Designing a minibinder for bacterial ribosome hibernation promoting factor

This site on bacterial ribosome hibernation promoting factor poses a problem of mixed chemistry. Aromatic rings lie among lysines on its helices, while nearby loops carry aspartates and other polar groups. A binder has to cover the nonpolar surface while compensating polar groups for the water they lose.

Target sequence: MQLQFVGKNIDVTPALKSFTTEKMKSLEKRFTNITSVNVVFHVEHNSHVAEATVHMDGTEIHAHAQDDDMYKAINLVVDKLLGQMTKHKEKIIDSHR

Starting binder, 71 residues: NGEDEEEARARALNRALEVAIRLAKRAKRRAGITDPQATTKMISALFDKYSPKEIQELDGSDEAVEWLMSL

Computed backbone of the complex, before any changes:
Amino acid sequence: MQLQFVGKNIDVTPALKSFTTEKMKSLEKRFTNITSVNVVFHVEHNSHVAEATVHMDGTEIHAHAQDDDMYKAINLVVDKLLGQMTKHKEKIIDSHR
Amino acid sequence: NGEDEEEARARALNRALEVAIRLAKRAKRRAGITDPQATTKMISALFDKYSPKEIQELDGSDEAVEWLMSL
């Protein structure tokens, strides 16, 4: 899995990269067909915005969230990605879970 | 199994983050800091200095709050 970080108007600190990397690795363990993840961070006024795009088998799954702190924002993104990726996996599986 | 281990790590990170947020908000309030990036900077400092388990043990620590205020 390739993981890329972009900070539009902030520096992406080593701690934020490490936290995000660990959260994304937990997704990779549950969904073995992830090829890459692009993460974008930016700040608007008092709101911290995180965006992520997951590339898997010719499909893209995108989520974004915002919060008063960036760690909470990225944690919300991961939760949204998990939900969307689960729905995608269920569509590929022909039978009910 | 591998999924249980990944879930355990993710839960530990979430618990550590909850504590880190509480500590950062206390420090920000006490110091009168209005910088919109202050909470994120303080959380980063905690994760740079401590493991997720150690952060969970800092919940309610006045010493941790004072250290954050000195940043």
């Amino acid at each position: 899995m390739q993981l890329q970080f972009v900070g539009k108007n902030i520096d992406v600190t080593p701690a934020l990269k490490s936290f995000t990397t660990e959260k994304m690795k937990s997704l990779e363990k549950r969904f073995t067909n992830i090829t890459s993840v692009n993460v974008v961070f930016h700040v608007e006024h008092n709101s911290h915005v995180a965006e992520a795009t997951v590339h898997m088998d010719g499909t893209e799954i995108h989520a974004h969230a915002q919060d008063d702190d960036m760690y909470k924002a990225i944690n919300l993104v991961v939760d949204k990605l998990l939900g969307q990726m689960t729905k995608h996996k269920e569509k590929i599986i022909d039978s009910h879970r | 199994n591998g999924e249980d281990e990944e879930e355990a790590r993710a839960r530990a990170l979430n618990r550590a983050l909850e504590v880190a947020i509480r500590l950062a908000k206390r420090a920000k309030r006490r110091a009168g800091i209005t910088d919109p990036q202050a909470t994120t900077k303080m959380i980063s400092a905690l994760f740079d200095k401590y493991s997720p388990k150690e952060i969970q043990e800092l919940d309610g620590s006045d010493e941790a709050v004072e250290w954050l205020m000195s940043l």

All structures and binding outcomes here are computed predictions, and none comes from an experiment. Mutations always belong to the binder, and the residues they touch belong to the target. Each mutant is built on and compared with the current lead, initially the starting binder.

1. What happens when E6L, R15E, I43K and S44D come together? In binder helix 1, E6 rests against target K29 and R15 has no lasting contact. In helix 2, I43 lies against target D69 and Y71, and S44 hydrogen-bonds to Y71. Prediction: The set is harmful. L6 meets target R30, K43 adds a salt bridge to D69, and D44 adds contact with T13. However, binder T39 loses target D69, and binder T40 loses Y71 and its hydrogen bond to the M70 backbone, which may outweigh the gains.

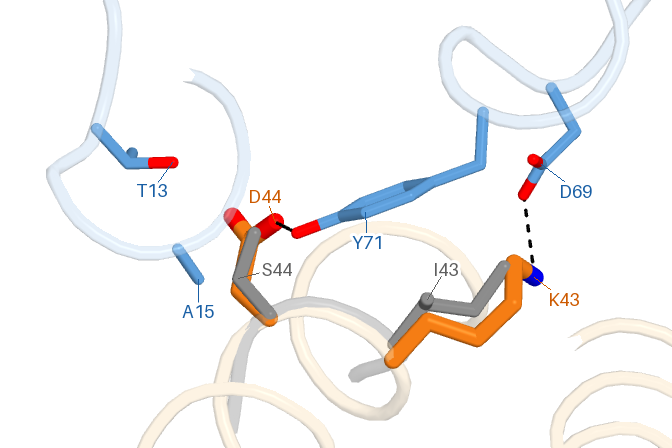
S44D and I43K near target T13, A15, D69 and Y71, with old side chains gray, new ones orange and target residues blue. Each close-up shows one of several predicted models, with close polar atoms joined by dashes; the text counts only contacts that most of the models share.

2. How does I43K fare alone, replacing the isoleucine against target D69 and Y71? Prediction: It is very harmful, leaving no reliable bound arrangement to inspect. Despite the nearby aspartate, a flexible lysine may be a poor substitute for branched hydrocarbon in this setting.

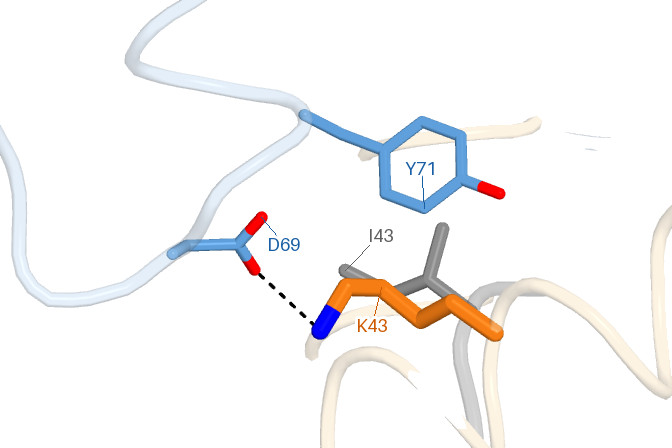
I43K beside target D69 and Y71.

3. What about E6R, L13I, T40K and I43V? Binder E6 touches target K29, L13 covers F19 and E22, T40 bonds to the M70 backbone and touches Y71, and I43 meets D69 and Y71. Prediction: Together they are severely harmful, and the binder's placement becomes uncertain. Both contact helices change, so no single mutation can be blamed.

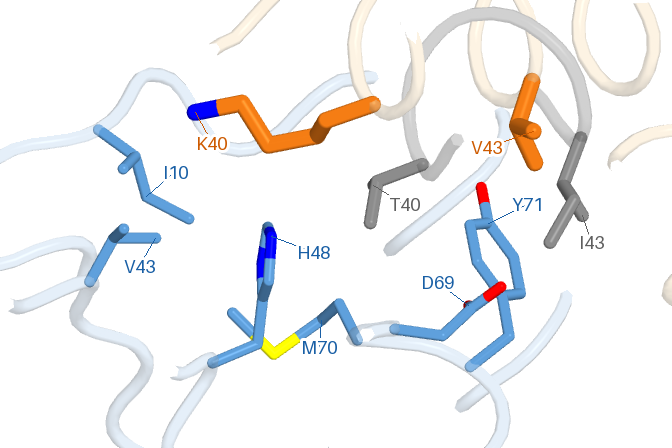
T40K and I43V near target H48, D69, M70 and Y71.

4. What does T40N do in helix 2, where threonine bonds to the backbone of target M70 and nestles against M70 and Y71? Prediction: This swap is highly harmful, and no dependable complex emerges. Asparagine can also form hydrogen bonds, so the site probably depends on threonine's particular arrangement of hydroxyl and methyl groups.

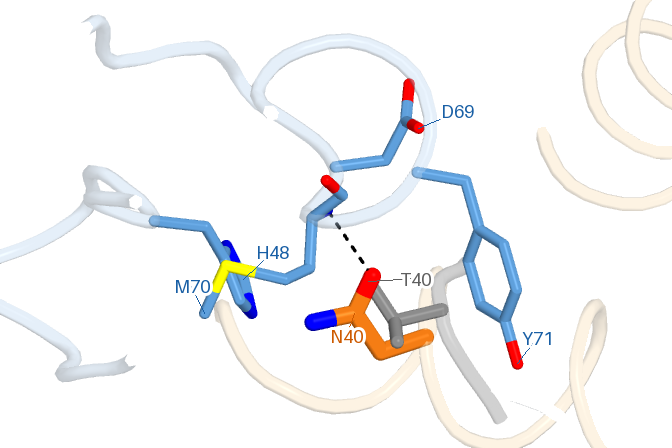
T40N among target H48, D69, M70 and Y71.

5. How do R9V, N14M, A16G and E66D fare? Binder R9 grazes target E22, N14 hydrogen-bonds to K23 and N75, and A16 and E66 lack steady partners. Prediction: The mutant is very harmful, with no clear docking position. Methionine cannot reproduce asparagine's hydrogen bonds, and glycine may loosen helix 1, although neither effect is isolated.

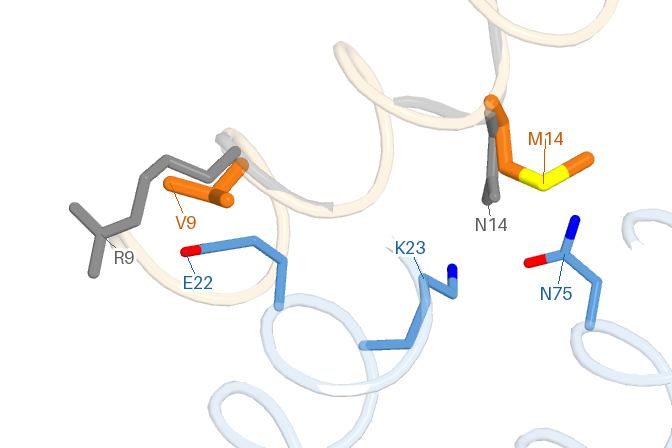
N14M and R9V near target E22, K23 and N75.

6. What follows from E3R, L17V, I21M and D48L? Binder E3 has no steady partner, L17 covers target F19 and Y71, I21 leans on K72, and D48 skims A15. Prediction: The combination is strongly harmful and cannot be placed with confidence. A shorter side chain at position 17 might leave the aromatic rings poorly covered, but the other mutations could contribute.

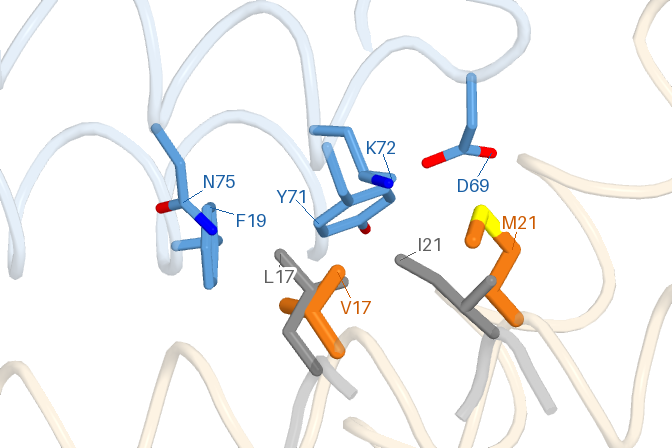
L17V and I21M near target F19, Y71 and K72.

7. What is the effect of N14Q, which lengthens the helix 1 amide bonded to target K23 and N75? Prediction: One extra methylene is very harmful. Q14 keeps only the N75 bond, binder I43 loses target D69, and binder F47 loses Y71. Binder K25 also approaches the like-charged target K72. The longer side chain seems to disturb the fit across the interface.

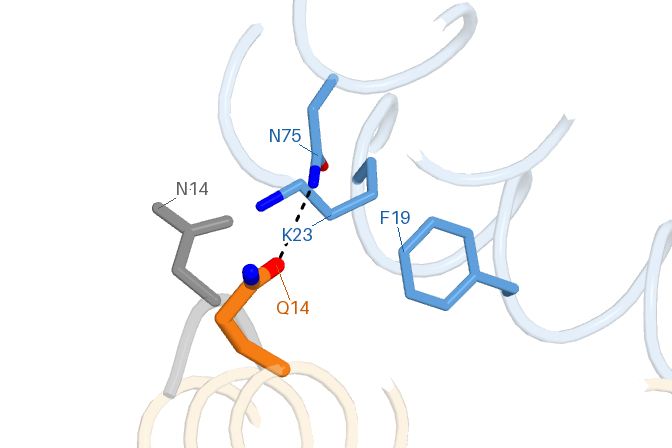
N14Q beside target F19, K23 and N75.

8. How does E3D fare, shortening an acidic residue early in helix 1 that has no steady target contact? Prediction: It is harmless, with essentially no change, and the current lead stays. D3 also finds no lasting partner, so keeping the charge probably leaves little altered.

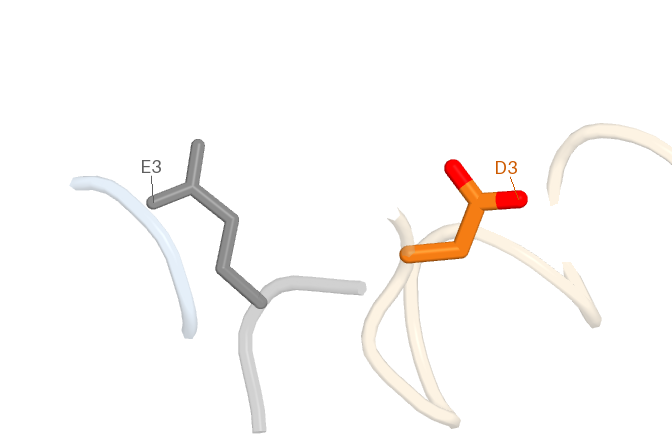
E3D, with the old binder laid onto the new pose.

9. What does E6L do alone, replacing the glutamate against target K29? Prediction: It is helpful, and this mutant becomes the current lead. L6 lies against target K25 and K29, plausibly using the hydrocarbon stems of those lysines. Elsewhere, binder K25 gains a salt bridge to target D68, while binder R9 comes near the positive target K25.

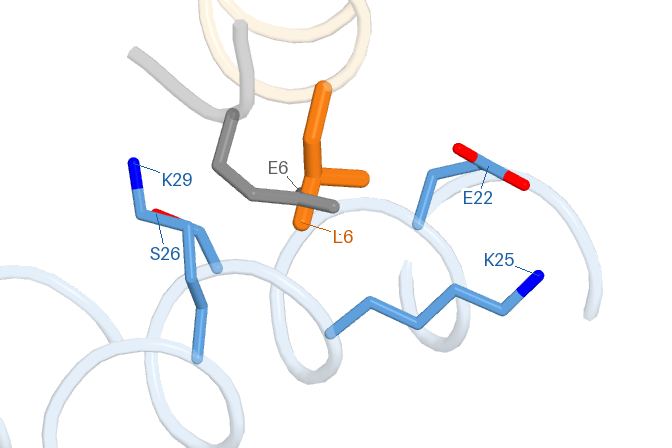
E6L near target E22, K25, S26 and K29.

10. What comes of L13F, N14E, Q37S and S44D? Binder L13 covers target F19 and E22, N14 bonds to K23 and N75, Q37 brushes I10, V43 and H48, and S44 bonds to Y71. Prediction: The group is severely harmful and yields no trustworthy pose. Extra bulk at 13 or new charge at 14 could be responsible, but there are no contacts to check.

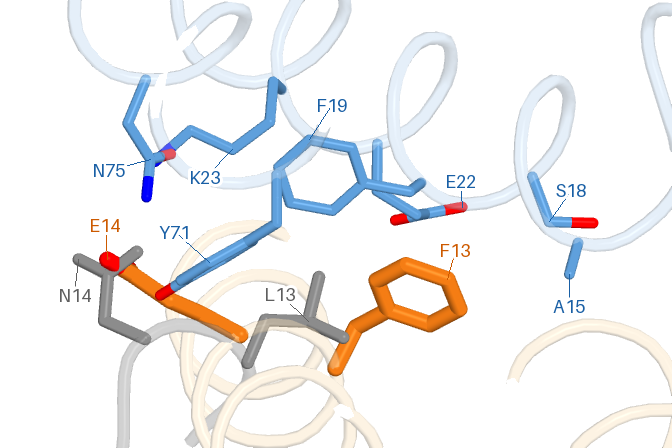
L13F and N14E near target F19, E22, K23 and N75.

11. What about N14E alone, which puts an acid where asparagine bonds to target K23 and N75? Prediction: It is very harmful, even though E14 forms a salt bridge with K23 and keeps a bond to N75. These contacts do not explain the result. Glutamate and glutamine are both longer than asparagine, suggesting that reach matters here.

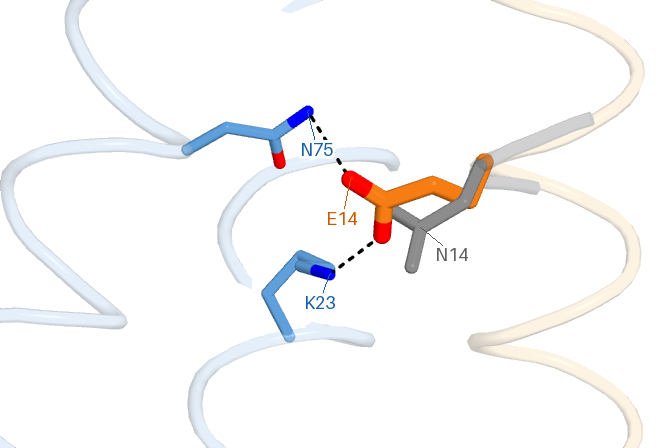
N14E beside target K23 and N75.

12. How does S44D fare alone, replacing the helix 2 serine bonded to target Y71? Prediction: The mutation is helpful and joins E6L in the current lead. D44 touches and hydrogen-bonds to both target T13 and Y71. Linking the two probably outweighs the losses, which are the bridge from binder K25 to target D68 and the packing of binder T40 against M70.

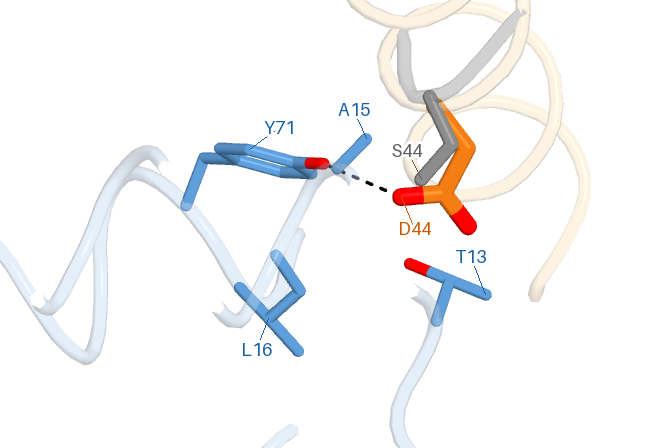
S44D near target T13, A15, L16 and Y71.

13. With L6 and D44 in place, what does I43K do to the position facing target D69 and Y71? Prediction: Again it is highly harmful. K43 keeps both contacts and forms a salt bridge with D69, but binder T39 loses D69 and binder E3 loses a contact with target K29. The ion pair may not repay the cost of stripping water from its charges.

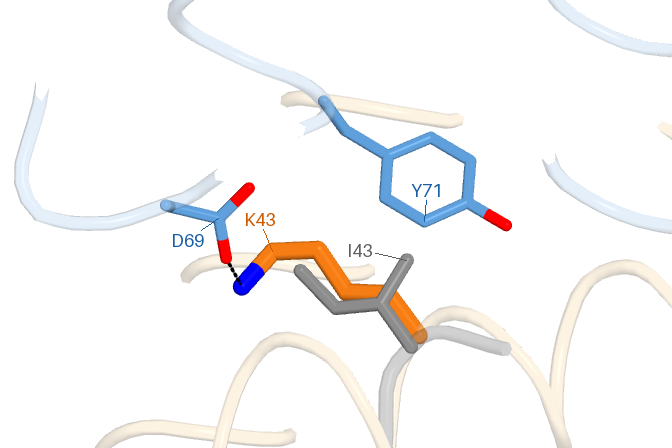
I43K next to target D69 and Y71.

14. What happens with L17P, at the leucine covering target F19 and Y71? Prediction: Proline is severely harmful, leaving the binding arrangement unresolved. It lacks the backbone NH that a helix needs, so it likely distorts helix 1 as well as uncovering the rings.

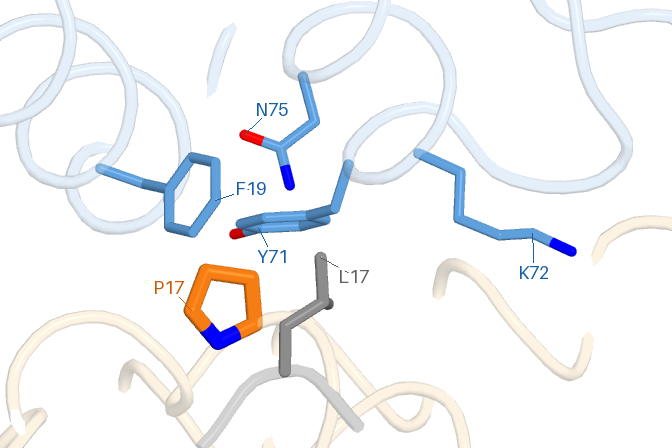
L17P laid onto the earlier design's pose, near target F19, Y71, K72 and N75.

15. How do A10L, I21T, Q37N and I43K fare? Binder A10 grazes target K23 and S26, I21 leans on K72, Q37 brushes I10, V43 and H48, and I43 meets D69 and Y71. Prediction: The set is helpful, and all four enter the current lead. L10 settles against target E22, K23 and S26, N37 hydrogen-bonds to H48, and K43 forms a salt bridge with D69. T21 only skims K72. Binder L13 gains target K23, while N14 loses its N75 bond and L17 loses Y71. The new contacts at 10 and 37 may offset a lysine that is harmful alone, but credit cannot be assigned.

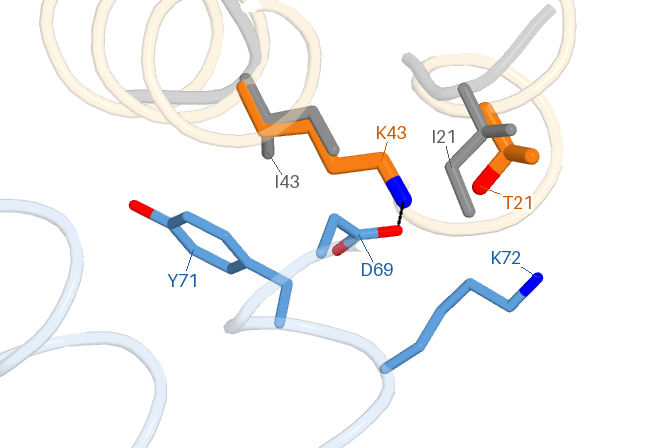
I43K and I21T near target D69, Y71 and K72.

16. What follows from L17A, N37L, Q56E and M69A? Binder L17 touches target F19 and N37 bonds to H48, while Q56 and M69, in binder helices 3 and 4, have no steady target contact. Prediction: This mutant is harmful. A17 still touches F19, and L37 rests against target V43 and H48 without the hydrogen bond. That lost bond or the smaller side chain at 17 may matter, as might changes within the binder's fold.

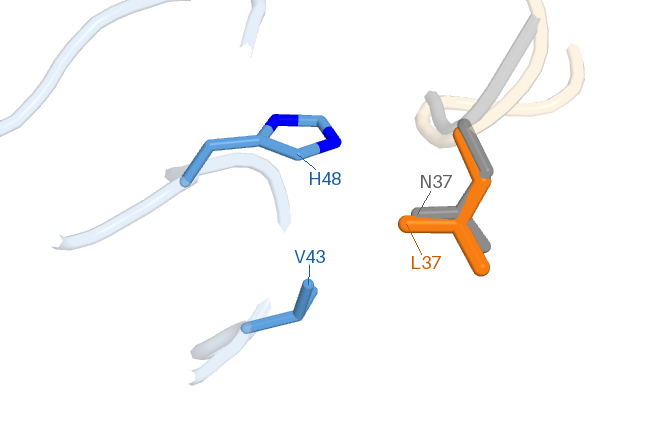
N37L beside target V43 and H48.

17. What about E7K, R9S, L10V and T40M? Binder E7 and R9 form salt bridges with target K29 and E22, respectively. L10 covers E22, K23 and S26, and T40 bonds to H48 and the M70 backbone. Prediction: Together they are very harmful. K7 and S9 have no steady partners, V10 hardly reaches the target, and M40 lies against H48, D69, M70 and Y71 without hydrogen bonds. Its added packing apparently cannot cover so many losses.

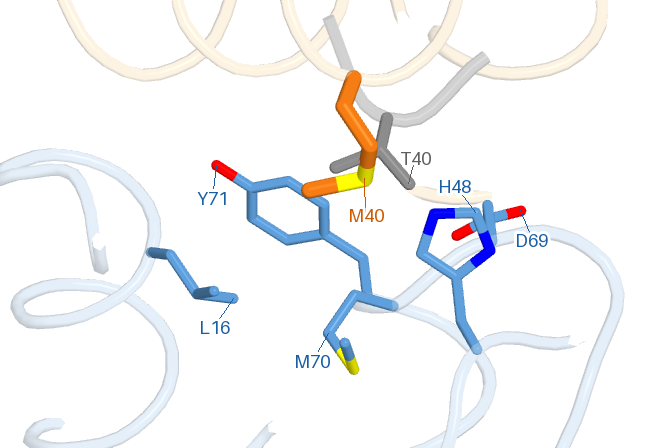
T40M among target L16, H48, D69, M70 and Y71.

18. What does L13K do in helix 1, where leucine lies against target F19, E22 and K23? Prediction: Lysine is strongly harmful here. K13 keeps only E22, binder R9 loses its salt bridge to that residue, and binder L6 leaves target K25. The position likely needs a nonpolar side chain over F19, despite the neighboring acid.

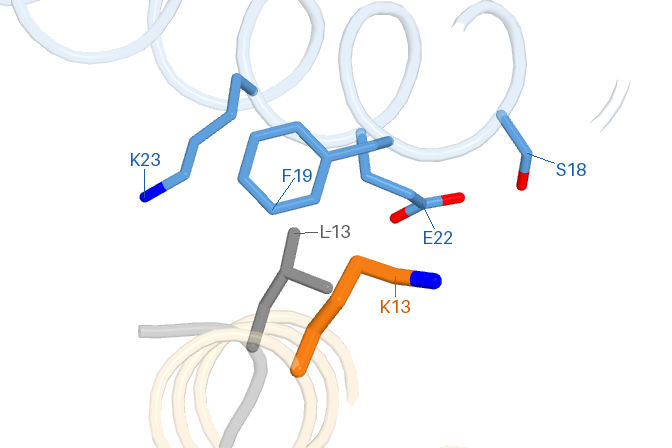
L13K near target S18, F19, E22 and K23.

19. How do E7Q, R9K, F47Y and D48M fare? Binder E7 pairs with target K29 and R9 with E22, while in helix 2, F47 meets F19 and Y71 and D48 skims A15. Prediction: The combination is highly harmful. K9 and Y47 keep those partners and M48 rests on A15, but Q7 loses the salt bridge and binder L13 loses F19. Those losses, or a new hydroxyl among the rings, could account for the result.

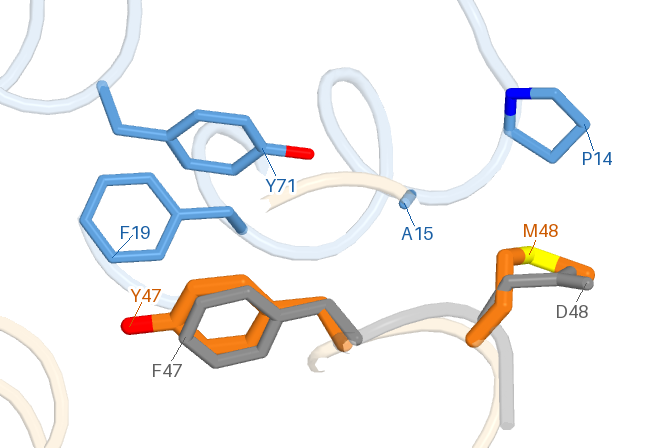
F47Y and D48M near target P14, A15, F19 and Y71.

The best design overall is mutant 15, carrying E6L, A10L, I21T, Q37N, I43K and S44D. It is predicted to be far better than the start, with a confidently modelled interface.

Final sequence: NGEDELEARLRALNRALEVATRLAKRAKRRAGITDPNATTKMKDALFDKYSPKEIQELDGSDEAVEWLMSL

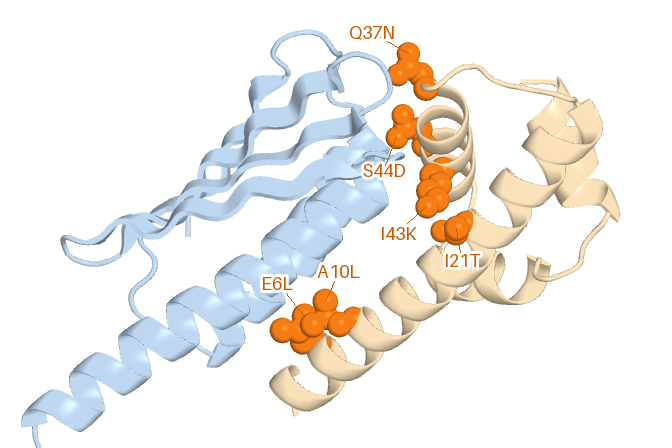
The final complex, with the target pale blue, the binder pale orange and side chains that differ from the start as orange spheres.

The predictions favor a nonpolar stripe along binder helix 1, with leucines at 13 and 17 over target F19, at 6 against target K25, and at 10 against E22, K23 and S26. Beside it, they favor a short amide at 14 for target K23. Binder E7 and R9 add salt bridges to target K29 and E22, although neither is tested alone.

On helix 2, the predictions favor threonine at 40 for target H48 and the M70 backbone, and aspartate at 44 for target T13 and Y71. The best design also keeps F47 against both aromatic rings and bonds N37 to H48. Its K43 pairs with target D69, but is favored only in combination with L10, T21 and N37.

The changes to avoid are lysine at 13, longer side chains at 14, proline at 17, replacement of threonine at 40, and lysine introduced alone at 43. On this target, a new salt bridge does not by itself mean better predicted binding, and side-chain length and fit appear to matter at least as much as charge.